Client: The target is a PLAT domain-containing protein from seed plants: MGTRVNDHHLLFFFALILSSAIVAQSDDCVYTVYVRTGWIMKAGTDSIISLTLYSEDGDYMEISNLETWGGLMEDGHDYFERTNLDIFSGRGRCLKTAVCAMNLTSDGSGPHHGWYCDNVEVTSTGAHISCAQKQFSVGQWIALDSPPYELTAIRNECPSDLKNHRKDQQQQQIPSDLGHLTDT

The starting binder is a nanobody: EVQVVESGGGLVQPGGSLRLSCAASGFTLSDSRYLMGWYRQAPGNQHERVAIIAGSGTTYYPDSVKGRFTISRDNAKNTGYLQMNSLKSEDTAVYYCATRNGPGFLYKVDYWGQGTQVTVSS

Modelled complex:
């Protein structure tokens, strides 16, 4: 990479033409996230939606607020409304392997907290990794008042050892009759 | 380590009130990555969700307790509460505080307290 010696230096050329970046070397990648809200009555939400993306080795990239991180719709757009396809794009640290798992979470805030998410699609690219795409079917409520009564949807489709994706972790002091929060 | 501990159960007459407490440690109740709730189980019955509060403060109640029970929290004390008013004999149960982690995890983890007995009897 000859840092600044010659005119044919590839690095300067890329920096100028690609209008890159503020920060080069923390392995920045560009992620584009497509989120489809379902068509079911009241599927839309006013809550803050976060997304964490994982690669095969447990390496991760966290987006604490999709809308502020990379919302691409016009000013005044109502994100995560019924039937929307919302598009987000932003920079994040590169993962060593392709995205294969996610944690999708609503914070439950606002007057209409419940959300029915159909799917999430992620594309990623960077100087040091191949362009990649992954789609996650969600197909569930993310809501306190609709089954499964959870604000988090986890999708783990990584090909890695299933032992590293333990089904659940429980406190040592759990009452024998109550193993989960999900039943009524 | 994540831990929740209930207190405040006891014997009360029908129509009375009790306030249960849930002291949390190892996580912050206002953290949007955690869900906290109250569950109950009477002998011979399955457990029932009676109140949920998200880190944002959003709450949920089933119809069986809506209007009578109120979940809340004191963020400074990292403690959740269940205010139970207009108690009925059918509210007699062991009450459990429980929490579930949320964002940033690839697996579900539930943490339960030891339970506190509430008995509504004349």
């Amino acid at each position: 990479m000859g840092t600044r010696v010659n005119d044919h230096h590839l690095l300067f050329f890329f920096a100028l033409i690609l209008s890159s970046a503020i920060v080069a070397q923390s392995d920045d990648c560009v992620y584009t996230v497509y989120v489809r809200t379902g068509w079911i009555m009241k599927a839309g939400t006013d809550s803050i939606i976060s997304l964490t993306l994982y690669s095969e080795d447990g390496d991760y990239m966290e987006i604490s607020n999709l809308e502020t991180w990379g919302g691409l719709m016009e000013d005044g757009h109502d994100y995560f409304e019924r039937t929307n396809l919302d598009i987000f794009s932003g920079r994040g640290r590169c993962l060593k392997t392709a995205v294969c798992a996610m944690n999708l979470t609503s914070d439950g805030s606002g007057p209409h907290h419940g959300w029915y998410c159909d799917n999430v699609e992620v594309t990623s690219t960077g100087a040091h990794i191949s362009c990649a795409q992954k789609q996650f079917s969600v197909g569930q409520w993310i809501a306190l008042d609709s089954p499964p009564y959870e604000l988090t949807a986890i999708r783990n489709e990584c090909p890695s050892d299933l032992k590293n994706h333990r089904k659940d972790q429980q406190q040592q002091q759990i009452p024998s009759d109550l193993g989960h929060l999900t039943d009524t | 380590e994540v831990q929740v501990v209930e207190s405040g159960g006891g014997l009360v007459q029908p129509g009375g009130s009790l306030r249960l407490s849930c002291a949390a440690s190892g996580f912050t109740l206002s953290d949007s990555r955690y869900l906290m709730g109250w569950y109950r189980q009477a002998p011979g019955n399955q457990h029932e969700r009676v109140a949920i509060i998200a880190g944002s403060g959003t709450t949920y109640y089933p119809d069986s307790v809506k209007g009578r029970f109120t979940i809340s929290r004191d963020n400074a004390k990292n403690t959740g509460y269940l205010q139970m008013n207009s108690l009925k004999s059918e509210d007699t149960a062991v009450y459990y505080c429980a929490t579930r982690n949320g964002p940033g995890f690839l697996y579900k983890v539930d943490y339960w307290g030891q339970g506190t007995q509430v008995t509504v009897s004349s």

Consultant: Every structure and binding effect here is computed, not measured.

Client: Numbering sequentially along the nanobody, F105 in CDR3 makes backbone hydrogen bonds to target Y54 and N103. Does F105Y tighten or loosen the modelled complex?

Consultant: Neither, so the starting design remains the running best. The binder shifts, and Y105 rests against target Q169 instead of making those bonds.

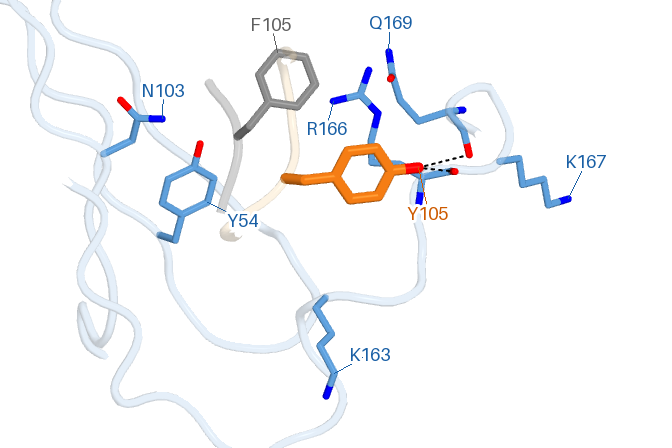
F105Y, with the old side chain gray, the new one orange, and target residues including Y54, N103 and Q169 blue. These views use one predicted model apiece and draw its polar contacts as dashes; a bond that most other predictions lack is treated as absent in the text.

Client: P103 in CDR3 lies against target T105. Is the P103R mutant predicted to be a better binder?

Consultant: Yes, and it becomes the running best. Arginine keeps that contact, reaches target S50 and forms a salt bridge with E62. Pairing with this acidic strand residue probably explains the gain.

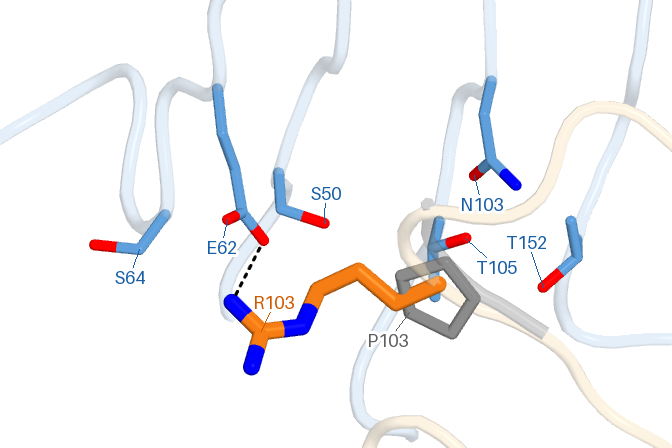
P103R with target S50, E62 and T105.

Client: L106 in CDR3 contacts target Y54. Would you expect L106I to help engagement?

Consultant: No, engagement seems unaffected, so leucine stays. Isoleucine meets target Y54, A101 and N156, suggesting that either aliphatic shape suits this patch.

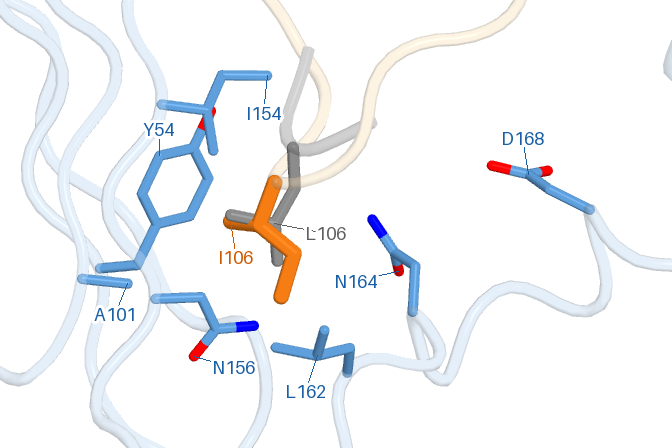
L106I with target Y54, A101 and N156.

Client: The backbone of G102 in CDR3 hydrogen-bonds to target N103. Is G102L predicted to bind worse?

Consultant: No, better, and it joins P103R in the running best. The backbone now also bonds to target T105 and T152, while the side chain nestles against T105 and L151. Leucine plausibly adds hydrophobic contact and steadies a flexible loop against the target's strands.

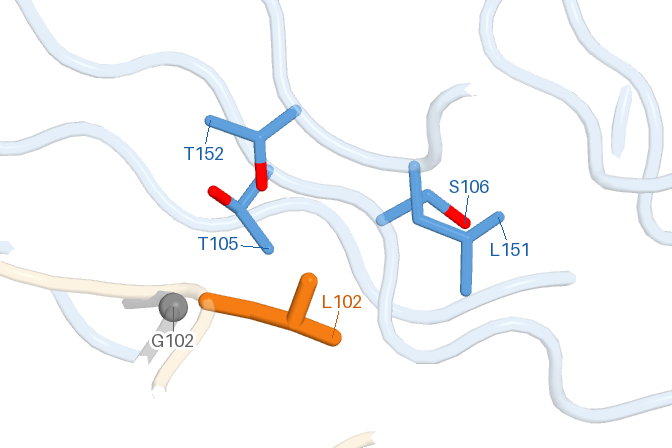
G102L with target T105, L151 and T152.

Client: Y107 in CDR3 leans on target Q169. Does Y107I tighten or loosen the modelled complex?

Consultant: It loosens it, so tyrosine stays. Isoleucine contacts target D168, and the repositioned binder loses hydrogen bonds from L102 to target N103 and from S56 to target G108. A side chain branched so near the backbone may distort the loop.

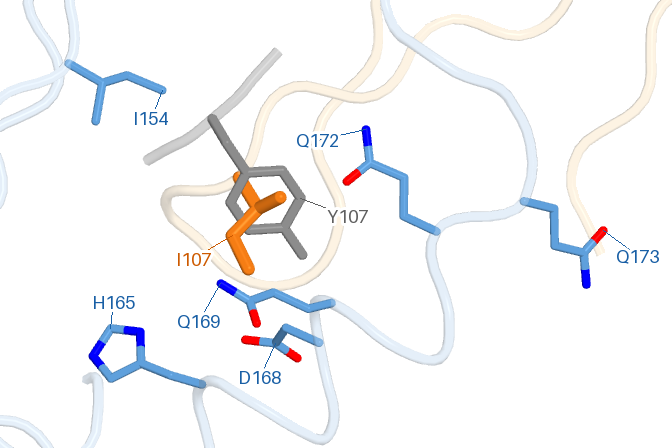
Y107I with target D168 and Q169.

Client: Binder F105 still bonds through its backbone to target Y54 and N103. In this background, is F105Y predicted to beat the running best?

Consultant: No, they're on par, and it is not adopted. Both bonds persist, and the added hydroxyl appears to contribute little.

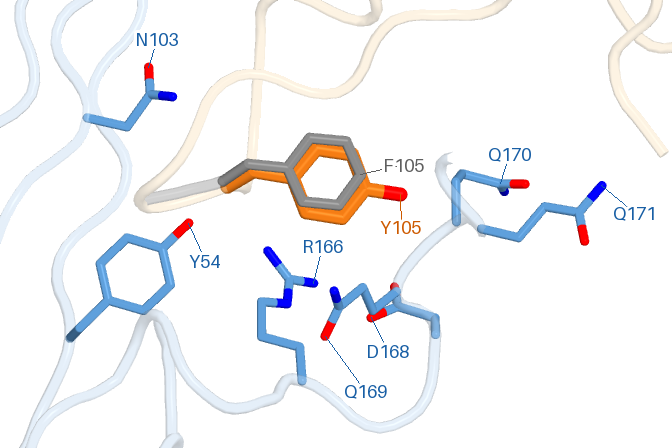
F105Y with target Y54 and N103.

Client: In CDR3, R100 forms a salt bridge with target E150, and R103 touches target T105 and bonds to the S64 backbone. Binder G104 makes a backbone bond to target Y54, while binder D110 grazes target L181. Would you expect R100K+R103Y+G104A+D110L to help?

Consultant: No, it should hinder engagement severely, so none is kept. K100 retains the salt bridge, and Y103 lies against target S50 and T105 without the S64 bond. A104 loses its bond to target Y54, and L110 only brushes target Q173. The missing bonds or arginine's lost charge at 103 may matter, but no single replacement can be blamed.

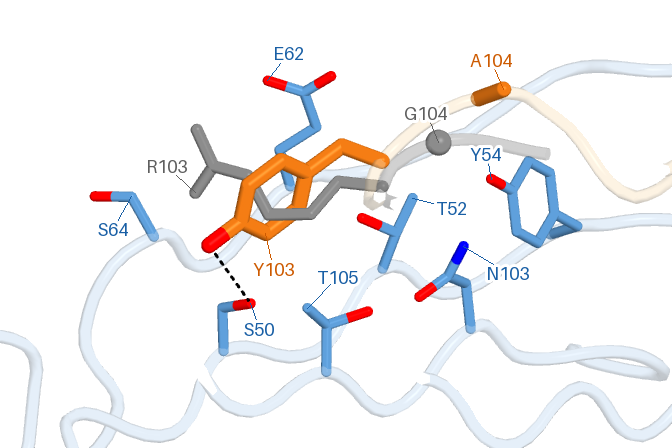
R103Y and G104A with target S50, Y54, S64 and T105.

Client: The binder's Y60, in CDR2, covers target L144 and D145. Is Y60H predicted to bind worse?

Consultant: No, about equally, and tyrosine stays. Histidine covers the same pair, so a smaller ring seems sufficient, although framework R49 loses contact with target Y149.

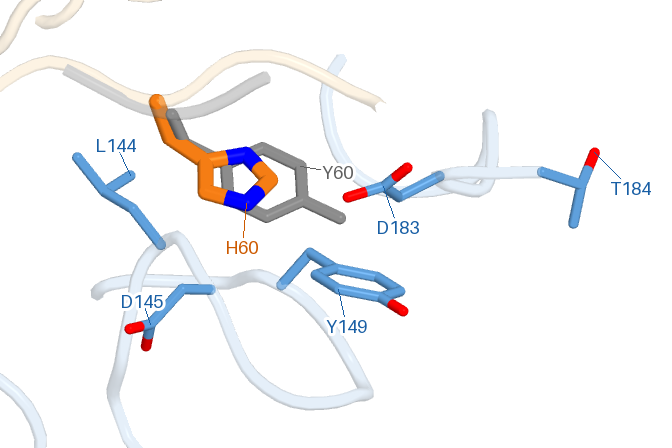
Y60H with target L144, D145 and Y149.

Client: V109 in CDR3 only skims target Q172. Does V109I tighten or loosen the modelled complex?

Consultant: Neither, so valine remains. Isoleucine finds no lasting partner on the target, which probably explains why its extra carbon makes no difference.

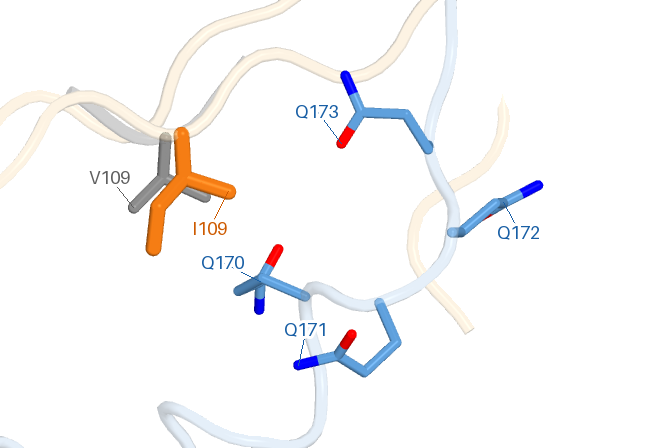
V109I with target Q170 through Q173.

Client: Binder L106 now sits against target Y54, A101 and I154. Is the L106F mutant a better binder in the predictions?

Consultant: No, a poorer one, and it is dropped. Phenylalanine leaves that patch for target G58, and neighbouring F105 loses its backbone bond to target N103. Since isoleucine is tolerated, the rigid ring is probably too bulky for this site.

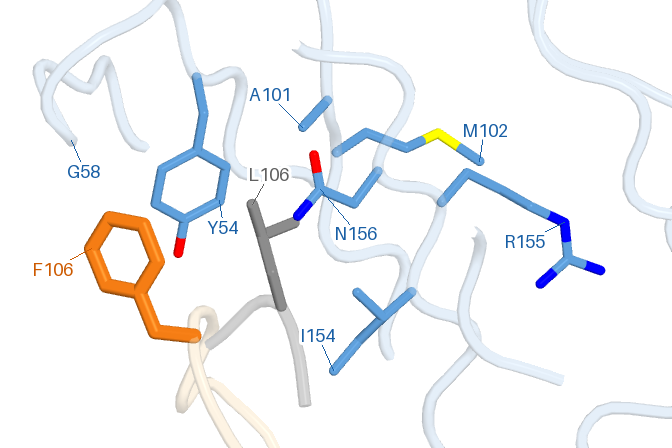
L106F with target Y54, G58, A101 and I154.

Client: N101 in CDR3 has no consistent contact with the target. Would you expect N101Y to help engagement?

Consultant: No, it should hinder it greatly, so the running best stands. Tyrosine finds no stable partner either, but the binder moves and L102 loses its backbone bond to target N103. The harm may be indirect, with a large ring disturbing the loop's shape.

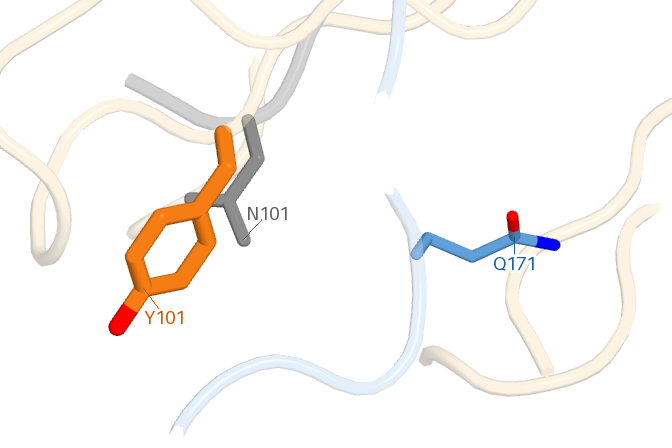
N101Y with target Q171.

Client: L35 in CDR1 rests on target L144. Is L35V predicted to bind worse?

Consultant: No, about equally, and leucine is retained. The shorter valine hardly reaches target L144, suggesting that close packing from this position is dispensable.

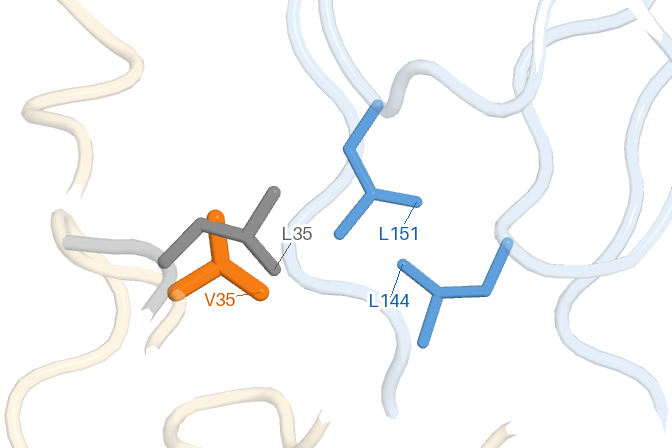
L35V with target L144 and L151.

Client: Back to binder Y107, which contacts target Q169. Does Y107Q tighten or loosen the modelled complex?

Consultant: Neither, and tyrosine stays. Glutamine just brushes target I154, and binder R103 loses its bond to target S64. The ring thus seems unnecessary, so isoleucine's penalty more likely reflects its own shape.

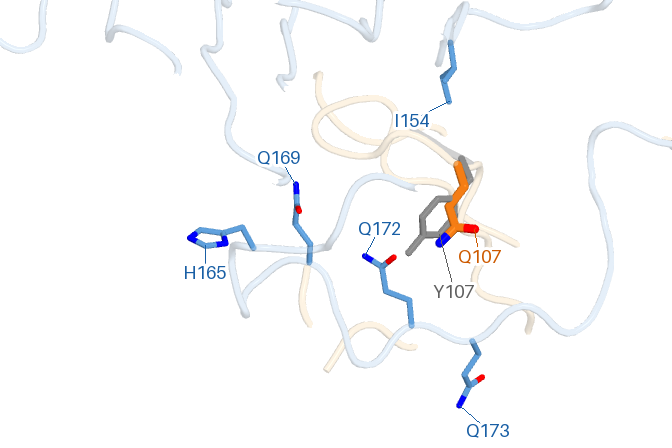
Y107Q with target I154 and Q169.

Client: S32 in CDR1 grazes target D107. In CDR3, N101 lacks a steady partner, F105 makes backbone bonds to target Y54 and N103, and D110 skims target L181. Is S32T+N101P+F105Y+D110Y predicted to improve on the running best?

Consultant: Yes, and all four replacements carry forward. T32 sits more fully against target D107, P101 still has no steady partner, and Y110 lightly touches target E150 and Q171. Y105 keeps the bond to target N103, though both it and G104 lose theirs to target Y54. Framework W112 regains contact with target I174. Proline may stiffen the loop usefully, and threonine's methyl may improve packing, but neither effect is isolated.

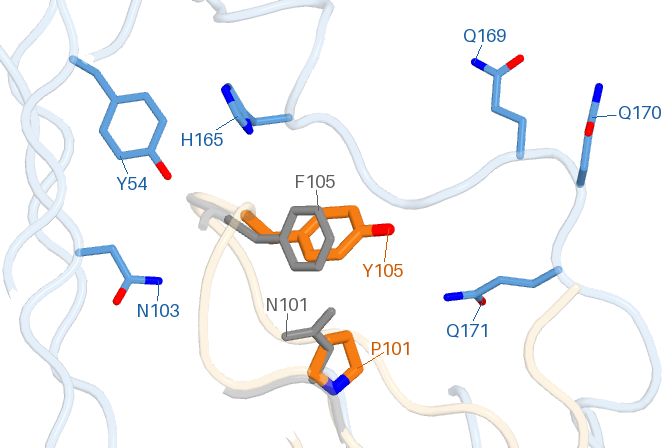
F105Y and N101P with target Y54, N103 and Q171.

Client: Binder T32 contacts target D107, and I52 in CDR2 contacts target L144. In CDR3, G104 grazes target Y54 and N103, while L106 fits against target Y54, A101, I154 and H165. Would you expect T32R+I52V+G104I+L106K to help?

Consultant: No, it should hinder engagement severely, and the set is discarded. Yet R32 gains a salt bridge to target D107 and a hydrogen bond to S109. I104 and K106 both make backbone bonds to target Y54, the former also touching target Y60 and the latter bonding to target S55. However, V52 scarcely reaches target L144, and K106 loses target I154 and H165. Placing a charge on a hydrophobic patch or losing glycine's flexibility might outweigh the new bonds, but the causes cannot be separated.

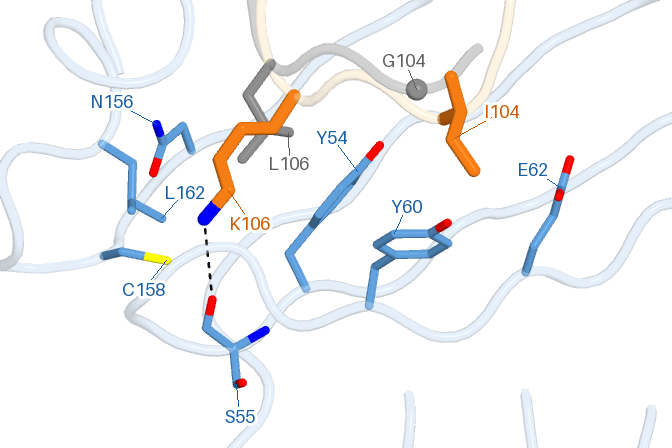
L106K and G104I with target Y54, S55 and Y60.

Client: Binder Y107 now lies against target H165 and K167 and hydrogen-bonds to the backbones of K167 and D168. Is Y107W predicted to bind worse?

Consultant: No, about equally, so tyrosine stays. Tryptophan trades those contacts for one with target N164, suggesting that this target loop offers no single required fit.

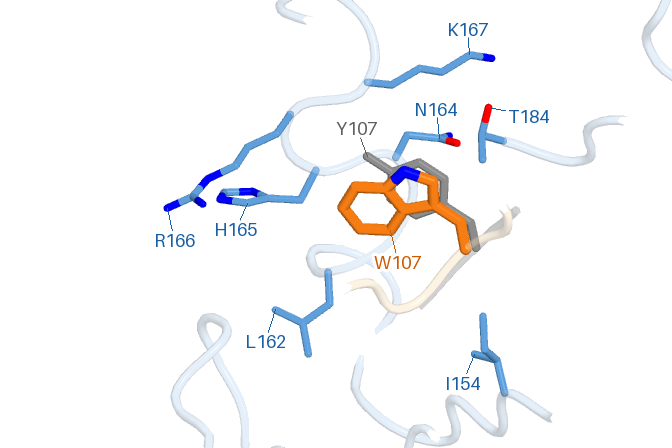
Y107W with target N164, H165 and K167.

Client: Which design comes out best overall?

Consultant: The one carrying S32T+N101P+G102L+P103R+F105Y+D110Y. It is predicted to bind far better than the start, with a confidently modelled interface.

Its sequence is: EVQVVESGGGLVQPGGSLRLSCAASGFTLSDTRYLMGWYRQAPGNQHERVAIIAGSGTTYYPDSVKGRFTISRDNAKNTGYLQMNSLKSEDTAVYYCATRPLRGYLYKVYYWGQGTQVTVSS

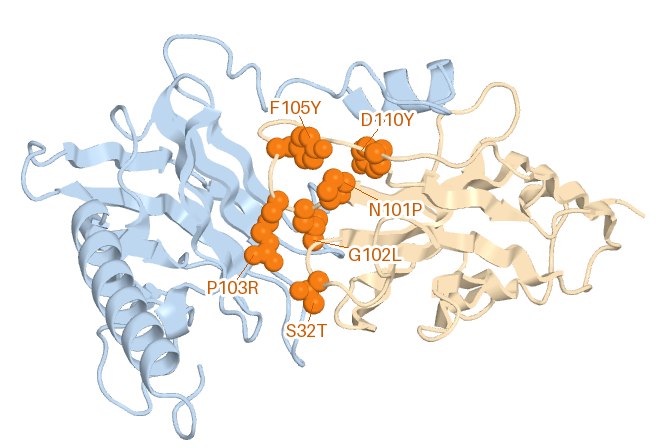
The whole final complex, with the target pale blue, the binder pale orange and side chains that differ from the start as orange spheres.

Client: What does this target want from a binder?

Consultant: The predictions favor a CDR3 held against the target's strands by backbone hydrogen bonds, especially to target N103. Each single replacement predicted to weaken binding loses a bond to that residue, although one neutral mutant does too.

The clearest side-chain preferences are leucine at binder 102, against target T105 and L151, and arginine at 103, within reach of target E62. Binder 106 suits leucine or isoleucine, on the patch around target Y54 and A101.

Around that core, binder R100 and K108 pair with target E150, and binder L35, I52 and Y60 surround target L144, with smaller residues tolerated at 35 and 60. Binder S56 and T58 bond to the backbone around target G108, and framework H47, Y96 and W112 meet target L178. These contacts are modelled, but their individual worth is mostly untested. T32, P101, Y105 and Y110 are favored only as a group.

The predictions argue against tyrosine at binder 101, phenylalanine at 106 and isoleucine at 107. Replacing G104 or putting a charge at 106 is suspect too, though only from combined replacements. Extra polar contacts alone do not guarantee better predicted binding, so preserve the loop's fit when adding them.